The starting design is a 113-residue nanobody set against a GLPGLI family protein from Flavobacterium. The structures and outcomes described here come from computer modelling, so they are plausible predictions that no experiment has checked.

Target sequence: MKKLLILGLLFLAHYSFSQHIEFLRKNDSIEDPKYRQFIYLTEKTDLANARLIATVKATGELKNVVRLFDKIKSETQKYGANAFKFESFRKLDNATGELILSTFFCEDALFEANVIHIPKNKIFVYGSQDLTENKTQSYKVQGEKYEIGNGQFKVFDVKIGEEIKVSKGGFTGMALWIKRRENEYSTFLSFSGIGMTGIGIGPANVGVGVNITTGRITRIEPNLALALLKIYSEQQ

Starting nanobody: DVQLQASGGGSVQAGGSLRLSCVASQNLFQFYVVGWYRQVPGSQRERVALILAWYTLYAGSVEGRFTISRDNAKNSIYLQMNNLKPEDSAVYYCRAKNSDIYWGQGTQVTVSS

Structure prediction before any mutation:
């Protein structure tokens, strides 16, 4: 009796931290959506020909702020959304926050107009997605030491043809060498596995396993990474 | 001036495969969008596949059967077409876009039943 009640309370506690979704606006859905994409729309992109699907508020825990984004994405893709625009983010208290996105169905011409505004030739480094804590992580770029805090990002410019080394965790850690050609899109890096949600996440779904290392570097899916630029604060 | 030269069209039976190539006279890095369109006489050109940024976009009718790719070292854009159907018969055009839009000359694809 007592053990079953404790287990029941633990399960309820887990569910009580789930994200709550509110549709602030909702238009007609796209029947049988064909897109698997959820593309970041810049504020410079003319949305006159974009079909609004929904403006959605997600409220929930900040232990992993990406869950607010993922919840909005999953809920609006059911209605045919293939794109989104950042509206707002705010902390409600130390443990909970609110994310508002507008979501759209966009045709190819709008994506062509949007892509010219996406950042090129940059390396973005992101701190942890746990916005409930004030922690920092150390890393190196071209041998120089840097720190990045939870909910922060930092930008490094890359010259065409320049090779930039990013490393984490010293000799027993990980390093990436990044070289950019003219007009190549930016790279978005995490030391905290931003966007990884399951067992067996790895490059090309091949690197299933636990690596013993003093640091890891992973790439963030670009549309999520661009959304995080609006949620995170740029490190000074 | 930019010129695009498409090739690799031809005749094939349904279920067959073809690979289209498009060679640009200039560096592909200058273009925000590259891709393939097709046109049946009497109809408008329709998008087949595009590369923009780190994504590809496919027409629903070709998804899973066609694959677009690019080789920046060769200034070339490719379209691998598998499991071809009679409705894929068209003139195929490569396209590249920066501030301007550039079209290749068409290459005919004919799929017999």
């Amino acid at each position: 009796m007592k053990k079953l009640l404790i287990l029941g309370l633990l399960f309820l506690a887990h569910y009580s931290f789930s994200q709550h979704i509110e549709f602030l606006r909702k238009n007609d859905s796209i029947e049988d959506p064909k897109y698997r994409q959820f593309i970041y729309l810049t504020e410079k992109t003319d949305l006159a020909n974009a079909r609004l699907i929904a403006t959605v508020k997600a409220t929930g825990e900040l232990k992993n702020v990406v869950r607010l984004f993922d919840k909005i994405k999953s809920e609006t893709q059911k209605y045919g959304a293939n794109a989104f625009k950042f509206e707002s983010f705010r902390k409600l208290d130390n443990a909970t926050g609110e994310l508002i996105l507008s979501t759209f169905f966009c045709e190819d011409a709008l994506f062509e107009a949007n892509v010219i505004h996406i950042p090129k030739n940059k390396i973005f480094v992101y701190g942890s997605q746990d916005l409930t804590e004030n922690k920092t992580q150390s890393y190196k770029v071209q041998g120089e030491k840097y720190e990045i805090g939870n909910g922060q990002f930092k930008v490094f410019d890359v010259k065409i043809g320049e090779e930039i080394k990013v490393s984490k965790g010293g000799f027993t850690g990980m390093a990436l060498w990044i070289k950019r050609r003219e007009n190549e899109y930016s790279t978005f890096l995490s030391f905290s596995g931003i966007g990884m949600t399951g067992i067996g996440i790895g490059p090309a779904n091949v690197g299933v396993g636990v690596n013993i290392t003093t640091g890891r570097i992973t790439r963030i899916e670009p549309n999520l990474a661009l959304a995080l630029l609006k949620i995170y604060s740029e490190q000074q | 001036d930019v010129q695009l030269q498409a090739s690799g069209g031809g005749s094939v039976q349904a279920g067959g495969s073809l690979r289209l190539s498009c060679v640009a006279s200039q560096n592909l890095f200058q273009f925000y969008v590259v891709g393939w369109y097709r046109q049946v006489p009497g109809s408008q050109r329709e998008r087949v596949a595009l590369i923009l940024a780190w994504y590809t976009l496919y027409a629903g009718s070709v998804e899973g059967r066609f694959t677009i790719s690019r080789d920046n070292a060769k200034n070339s854009i490719y379209l691998q077409m598998n499991n071809l159907k009679p409705e894929d018969s068209a003139v195929y055009y490569c396209r590249a876009k920066n501030s301007d839009i550039y079209w290749g000359q068409g290459t005919q694809v004919t799929v017999s039943s």

Numbering runs sequentially along each chain, without an antibody scheme. The nanobody's CDR2 lays L52, A53 and W54 across a largely hydrophobic target surface that includes F111, V115, I118, Y185 and P222. From CDR1, F29 and Y32 reach the target's loops and the adjoining helix. Framework residue R47 forms a salt bridge with target D108, while R95 and K97 in CDR3 pair with target E112.

## Trial 1: position 57

The first replacement is L to W at position 57, where the CDR2 leucine only grazes target Y35, Q37, D108 and F111.

The predicted effect is strongly negative, and the starting design remains the current lead. The variant has no reliable placement on the target, so its contacts are unknown. Tryptophan may simply be too large here.

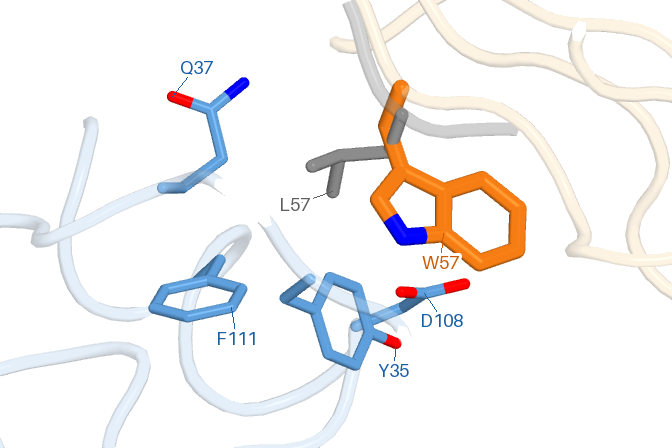
L to W at position 57, overlaid on the earlier pose near Y35, Q37, D108 and F111, with the old side chain gray, the new one orange and target residues blue. Only one of the repeated predictions is pictured each time, with dashes for its possible hydrogen bonds; the text counts only contacts that most of the models share.

## Trial 2: positions 29 and 56

This trial combines F to N at position 29 with T to S at position 56. F29 rests against target R181 and E182 and makes a backbone hydrogen bond to N183, while T56 makes one to Q37.

Predicted binding is improved, and both replacements enter the current lead. N29 hydrogen-bonds to the backbone of target E182, and S56 keeps the bond to Q37. A small amide plausibly suits this polar loop better than an aromatic ring, though either replacement could be responsible.

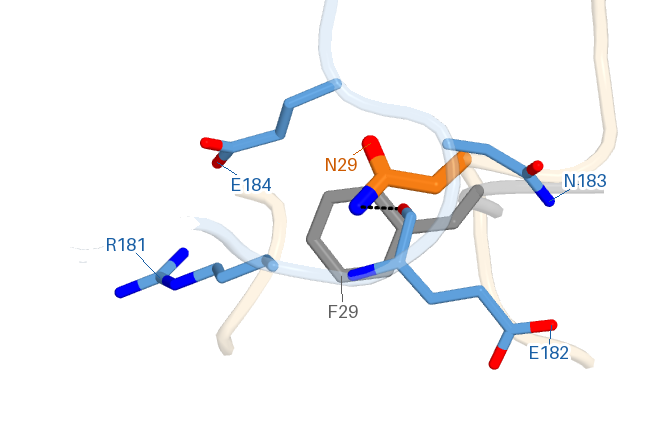
F to N at position 29, beside target R181, E182, N183 and E184.

## Trial 3: positions 30, 97 and 101

The replacements are Q to S at position 30, K to R at position 97 and I to D at position 101. Q30 brushes target N183, K97 pairs with target E112, and I101 makes no lasting contact.

The combination is predicted to be advantageous and becomes the current lead. R97 keeps the salt bridge, S30 and D101 stay peripheral, and S56 loses its bond to target Q37. These contacts do not explain the gain.

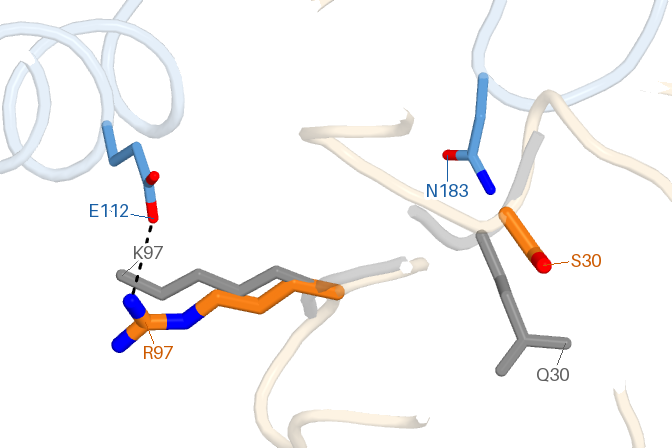
K to R at position 97 and Q to S at position 30, with target E112 and N183.

## Trial 4: positions 52 and 53

Next come L to Q at position 52 and A to T at position 53. L52 lies against F111, E112 and V115 on a target helix, and A53 sits against target Y185.

This pair is expected to hurt badly and is dropped. No dependable pose emerges. Adding polarity at both positions may spoil a snug hydrophobic fit.

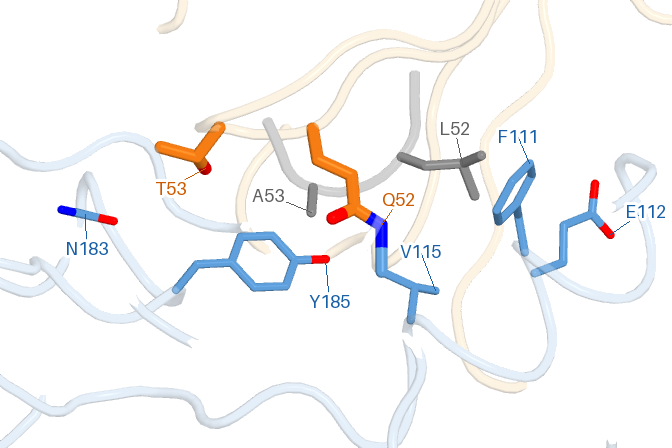
L to Q at position 52 and A to T at position 53, near target F111, E112, V115 and Y185.

## Trial 5: positions 50, 52 and 55

Here CDR2 takes L to H at position 50, L to Y at position 52 and Y to S at position 55. L50 contacts target D108, L52 the helix, and Y55 target Q37.

Predicted binding is reduced, so the current lead stands. H50 still meets D108, and S55 hydrogen-bonds to Q37. Y52 touches target I39, F111 and V115 and hydrogen-bonds to N114. The added bonds perhaps cannot make up for a poorer fit of rings in place of leucines.

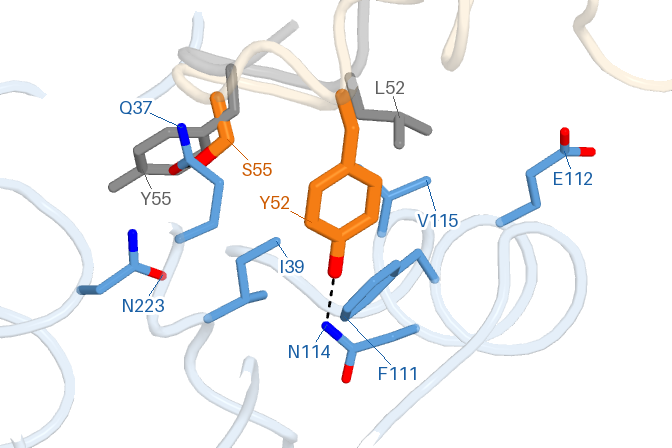
L to Y at position 52 and Y to S at position 55, among target Q37, I39, F111, N114 and V115.

## Trial 6: position 32

The replacement is Y to K at position 32, whose ring leans on target I116 and K120.

It is predicted to be very damaging and is not kept. K32 still reaches I116 but brings a positive charge close to K120, and binder L52 loses touch with target V115. Charge repulsion and the missing ring are both likely costs.

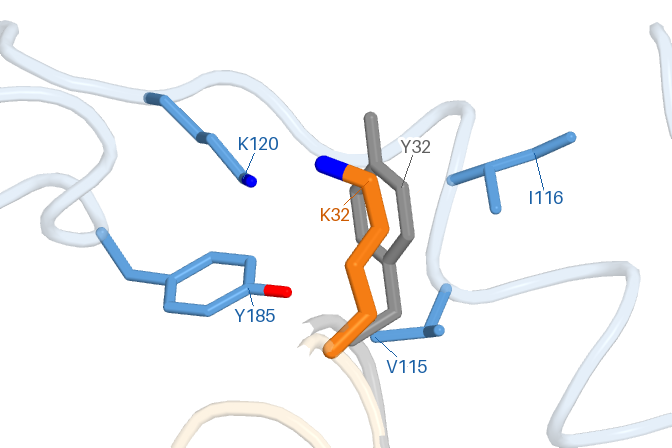
Y to K at position 32, with target V115, I116, K120 and Y185.

## Trial 7: positions 29, 32 and 57

This variant has N to R at position 29, Y to R at position 32 and L to N at position 57. The original residues contact target N183, the I116 and K120 pair, and F111, respectively.

The predicted effect is large and negative, leaving the current lead in place. R32 hydrogen-bonds to the backbone of target I118, and N57 to target Q37 and D108. However, R29 approaches target R181 and R32 approaches K120, while L52 again loses V115. Repulsion probably contributes, although no single replacement can be blamed.

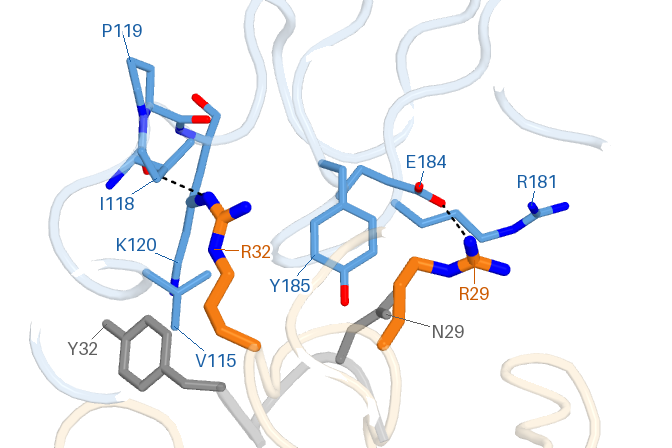
Y to R at position 32 and N to R at position 29, near target I118, K120, R181, E184 and Y185.

## Trial 8: position 30

The edit is S to T at position 30, which just skims target N183.

Predicted binding is essentially unchanged, and the current lead keeps serine. T30 touches N183 just as lightly, suggesting that an extra methyl group matters little at this edge.

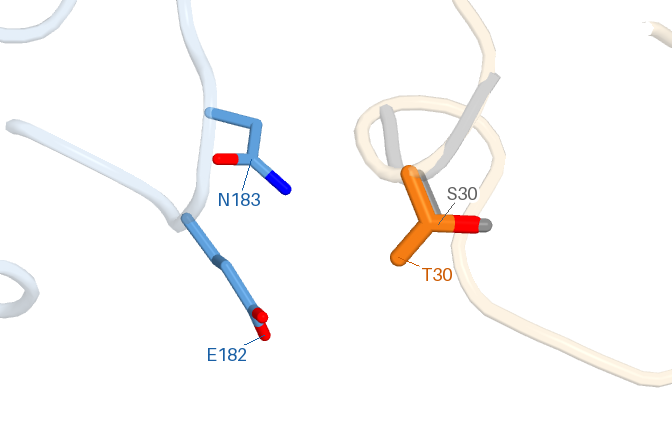
S to T at position 30, beside target E182 and N183.

## Trial 9: positions 34, 97 and 101

This trial makes V to L at position 34, R to K at position 97 and D to T at position 101. Only R97 has a steady target contact, its salt bridge with E112.

The set is predicted to be tolerated but is not adopted. K97 makes the same bridge, and L34 and T101 stay off the interface. Either positive side chain appears to serve at position 97.

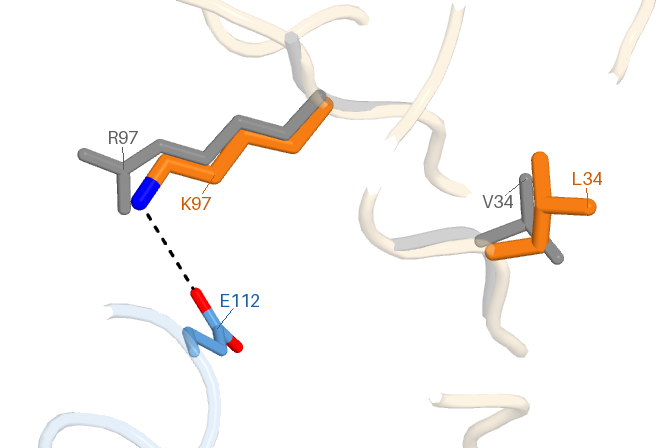
R to K at position 97 and V to L at position 34, with target E112.

## Trial 10: position 33

The replacement is V to L at position 33, which sits against target E112.

Predicted binding is sharply reduced, so valine stays. L33 still contacts E112, and other binder residues even gain contacts, leaving the loss unexplained. The longer side chain might crowd the spot where R95 and R97 meet that glutamate.

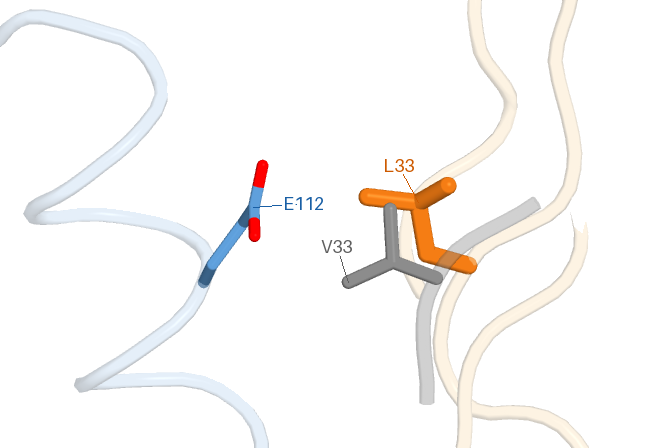
V to L at position 33, against target E112.

## Trial 11: positions 53 and 57

Here A to S at position 53 accompanies L to P at position 57. A53 touches target Y185, and L57 touches target F111.

The pair is predicted to be severely damaging and is discarded. The model finds no convincing way to seat it. Proline could distort the backbone, or the serine hydroxyl could fit poorly against Y185.

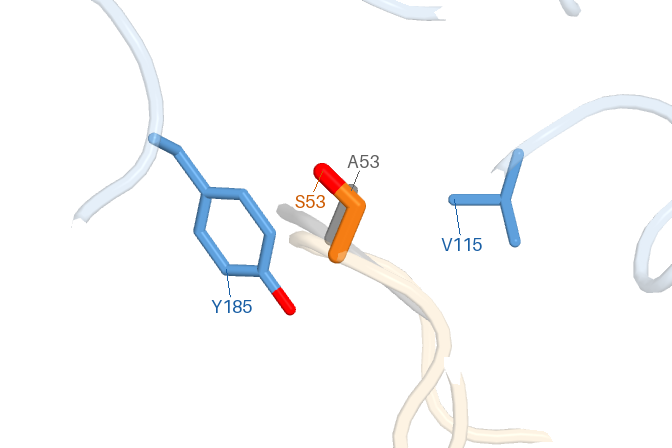
A to S at position 53, near target V115 and Y185.

## Trial 12: position 55

Y to S at position 55 now appears alone, removing the ring that rests on target Q37.

The predicted effect is neutral, and the current lead is retained. S55 makes only glancing contact with target Q37, I39 and N223. The ring seems dispensable, which points to positions 50 and 52 as the likelier trouble in trial 5.

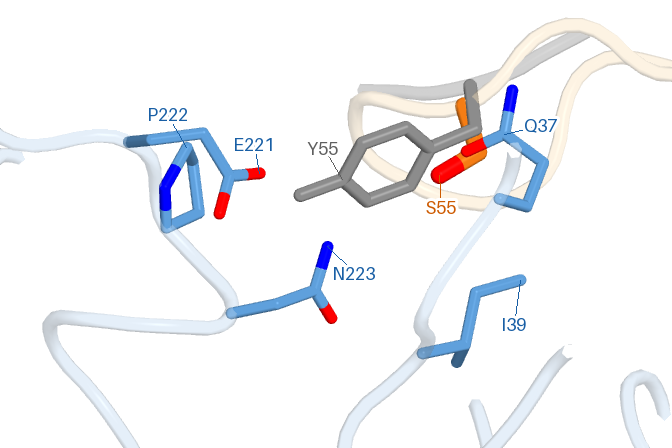
Y to S at position 55, with target Q37, I39, E221, P222 and N223.

## Trial 13: position 55

The same tyrosine beside target Q37 is changed again, with Y to D at position 55.

This replacement is expected to help and joins the current lead. D55 nestles against target I39 and hydrogen-bonds to N223, despite the like charge of nearby E221. Binder N29 gains a backbone bond to target K120 and S56 recovers its bond to Q37, while W54 loses target L226. Since serine was neutral, the bond to N223 is a likelier explanation than smaller size alone.

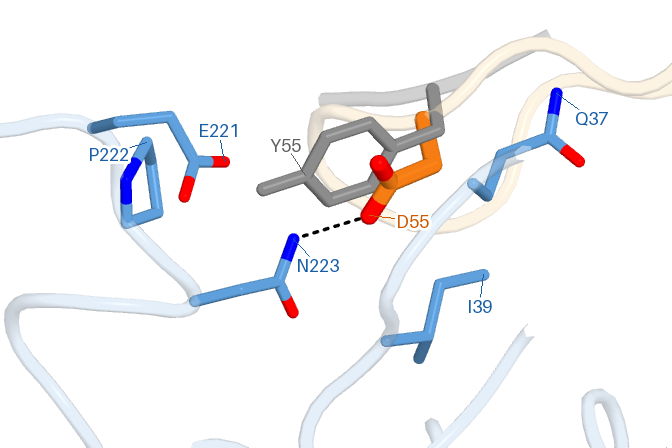
Y to D at position 55, with target Q37, I39, E221, P222 and N223.

## Trial 14: positions 52 and 55

The replacements are L to V at position 52 and D to L at position 55. L52 covers target F111, E112 and V115, while D55 contacts I39 and bonds to N223.

Predicted binding is greatly reduced, and neither is kept. V52 no longer reaches F111, and L55 retains I39 but cannot bond to N223. Binder W54 also loses target F188, and N29 its bond to K120. Either replacement could account for the decline.

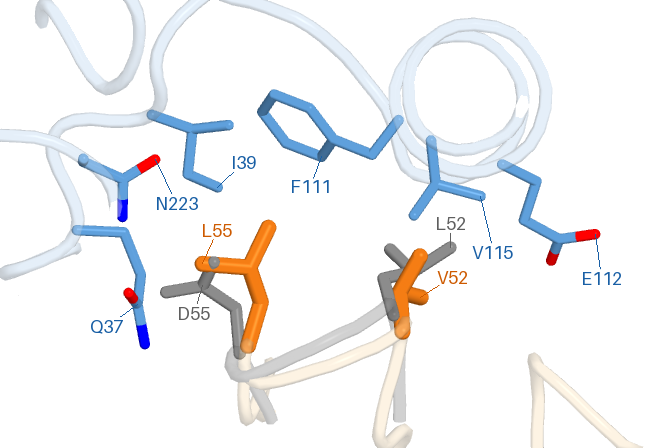
L to V at position 52 and D to L at position 55, among target I39, F111, E112, V115 and N223.

## The resulting design

The best design is the one from trial 13, carrying N29, S30, D55, S56, R97 and D101. Its predicted binding is greatly improved over the start, and its interface is modelled with confidence.

Final nanobody: DVQLQASGGGSVQAGGSLRLSCVASQNLNSFYVVGWYRQVPGSQRERVALILAWDSLYAGSVEGRFTISRDNAKNSIYLQMNNLKPEDSAVYYCRARNSDDYWGQGTQVTVSS

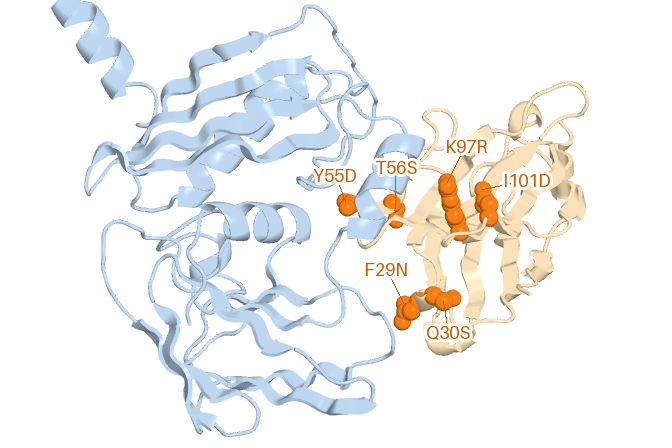
The final complex, with the target pale blue, the binder pale orange and side chains that differ from the start as orange spheres.

## What this target wants

The predictions favor a closely fitted hydrophobic centre: binder L52 and L57 against target F111, A53 against Y185, and W54 among I118, Y185, F188 and P222. Every variant altering position 52, 53 or 57 fared worse, though mostly in combinations, and W54 was never varied.

Around that centre, they favor positive side chains facing the target's acids, with R47 at D108, and R95 and either arginine or lysine at position 97 at E112. Short polar residues suit the rim, notably aspartate at position 55 for target N223 and probably asparagine at position 29.

They also favor keeping Y32 and V33. Avoid extra bulk at positions 33 and 57, and avoid positive charge facing target K120 and probably R181.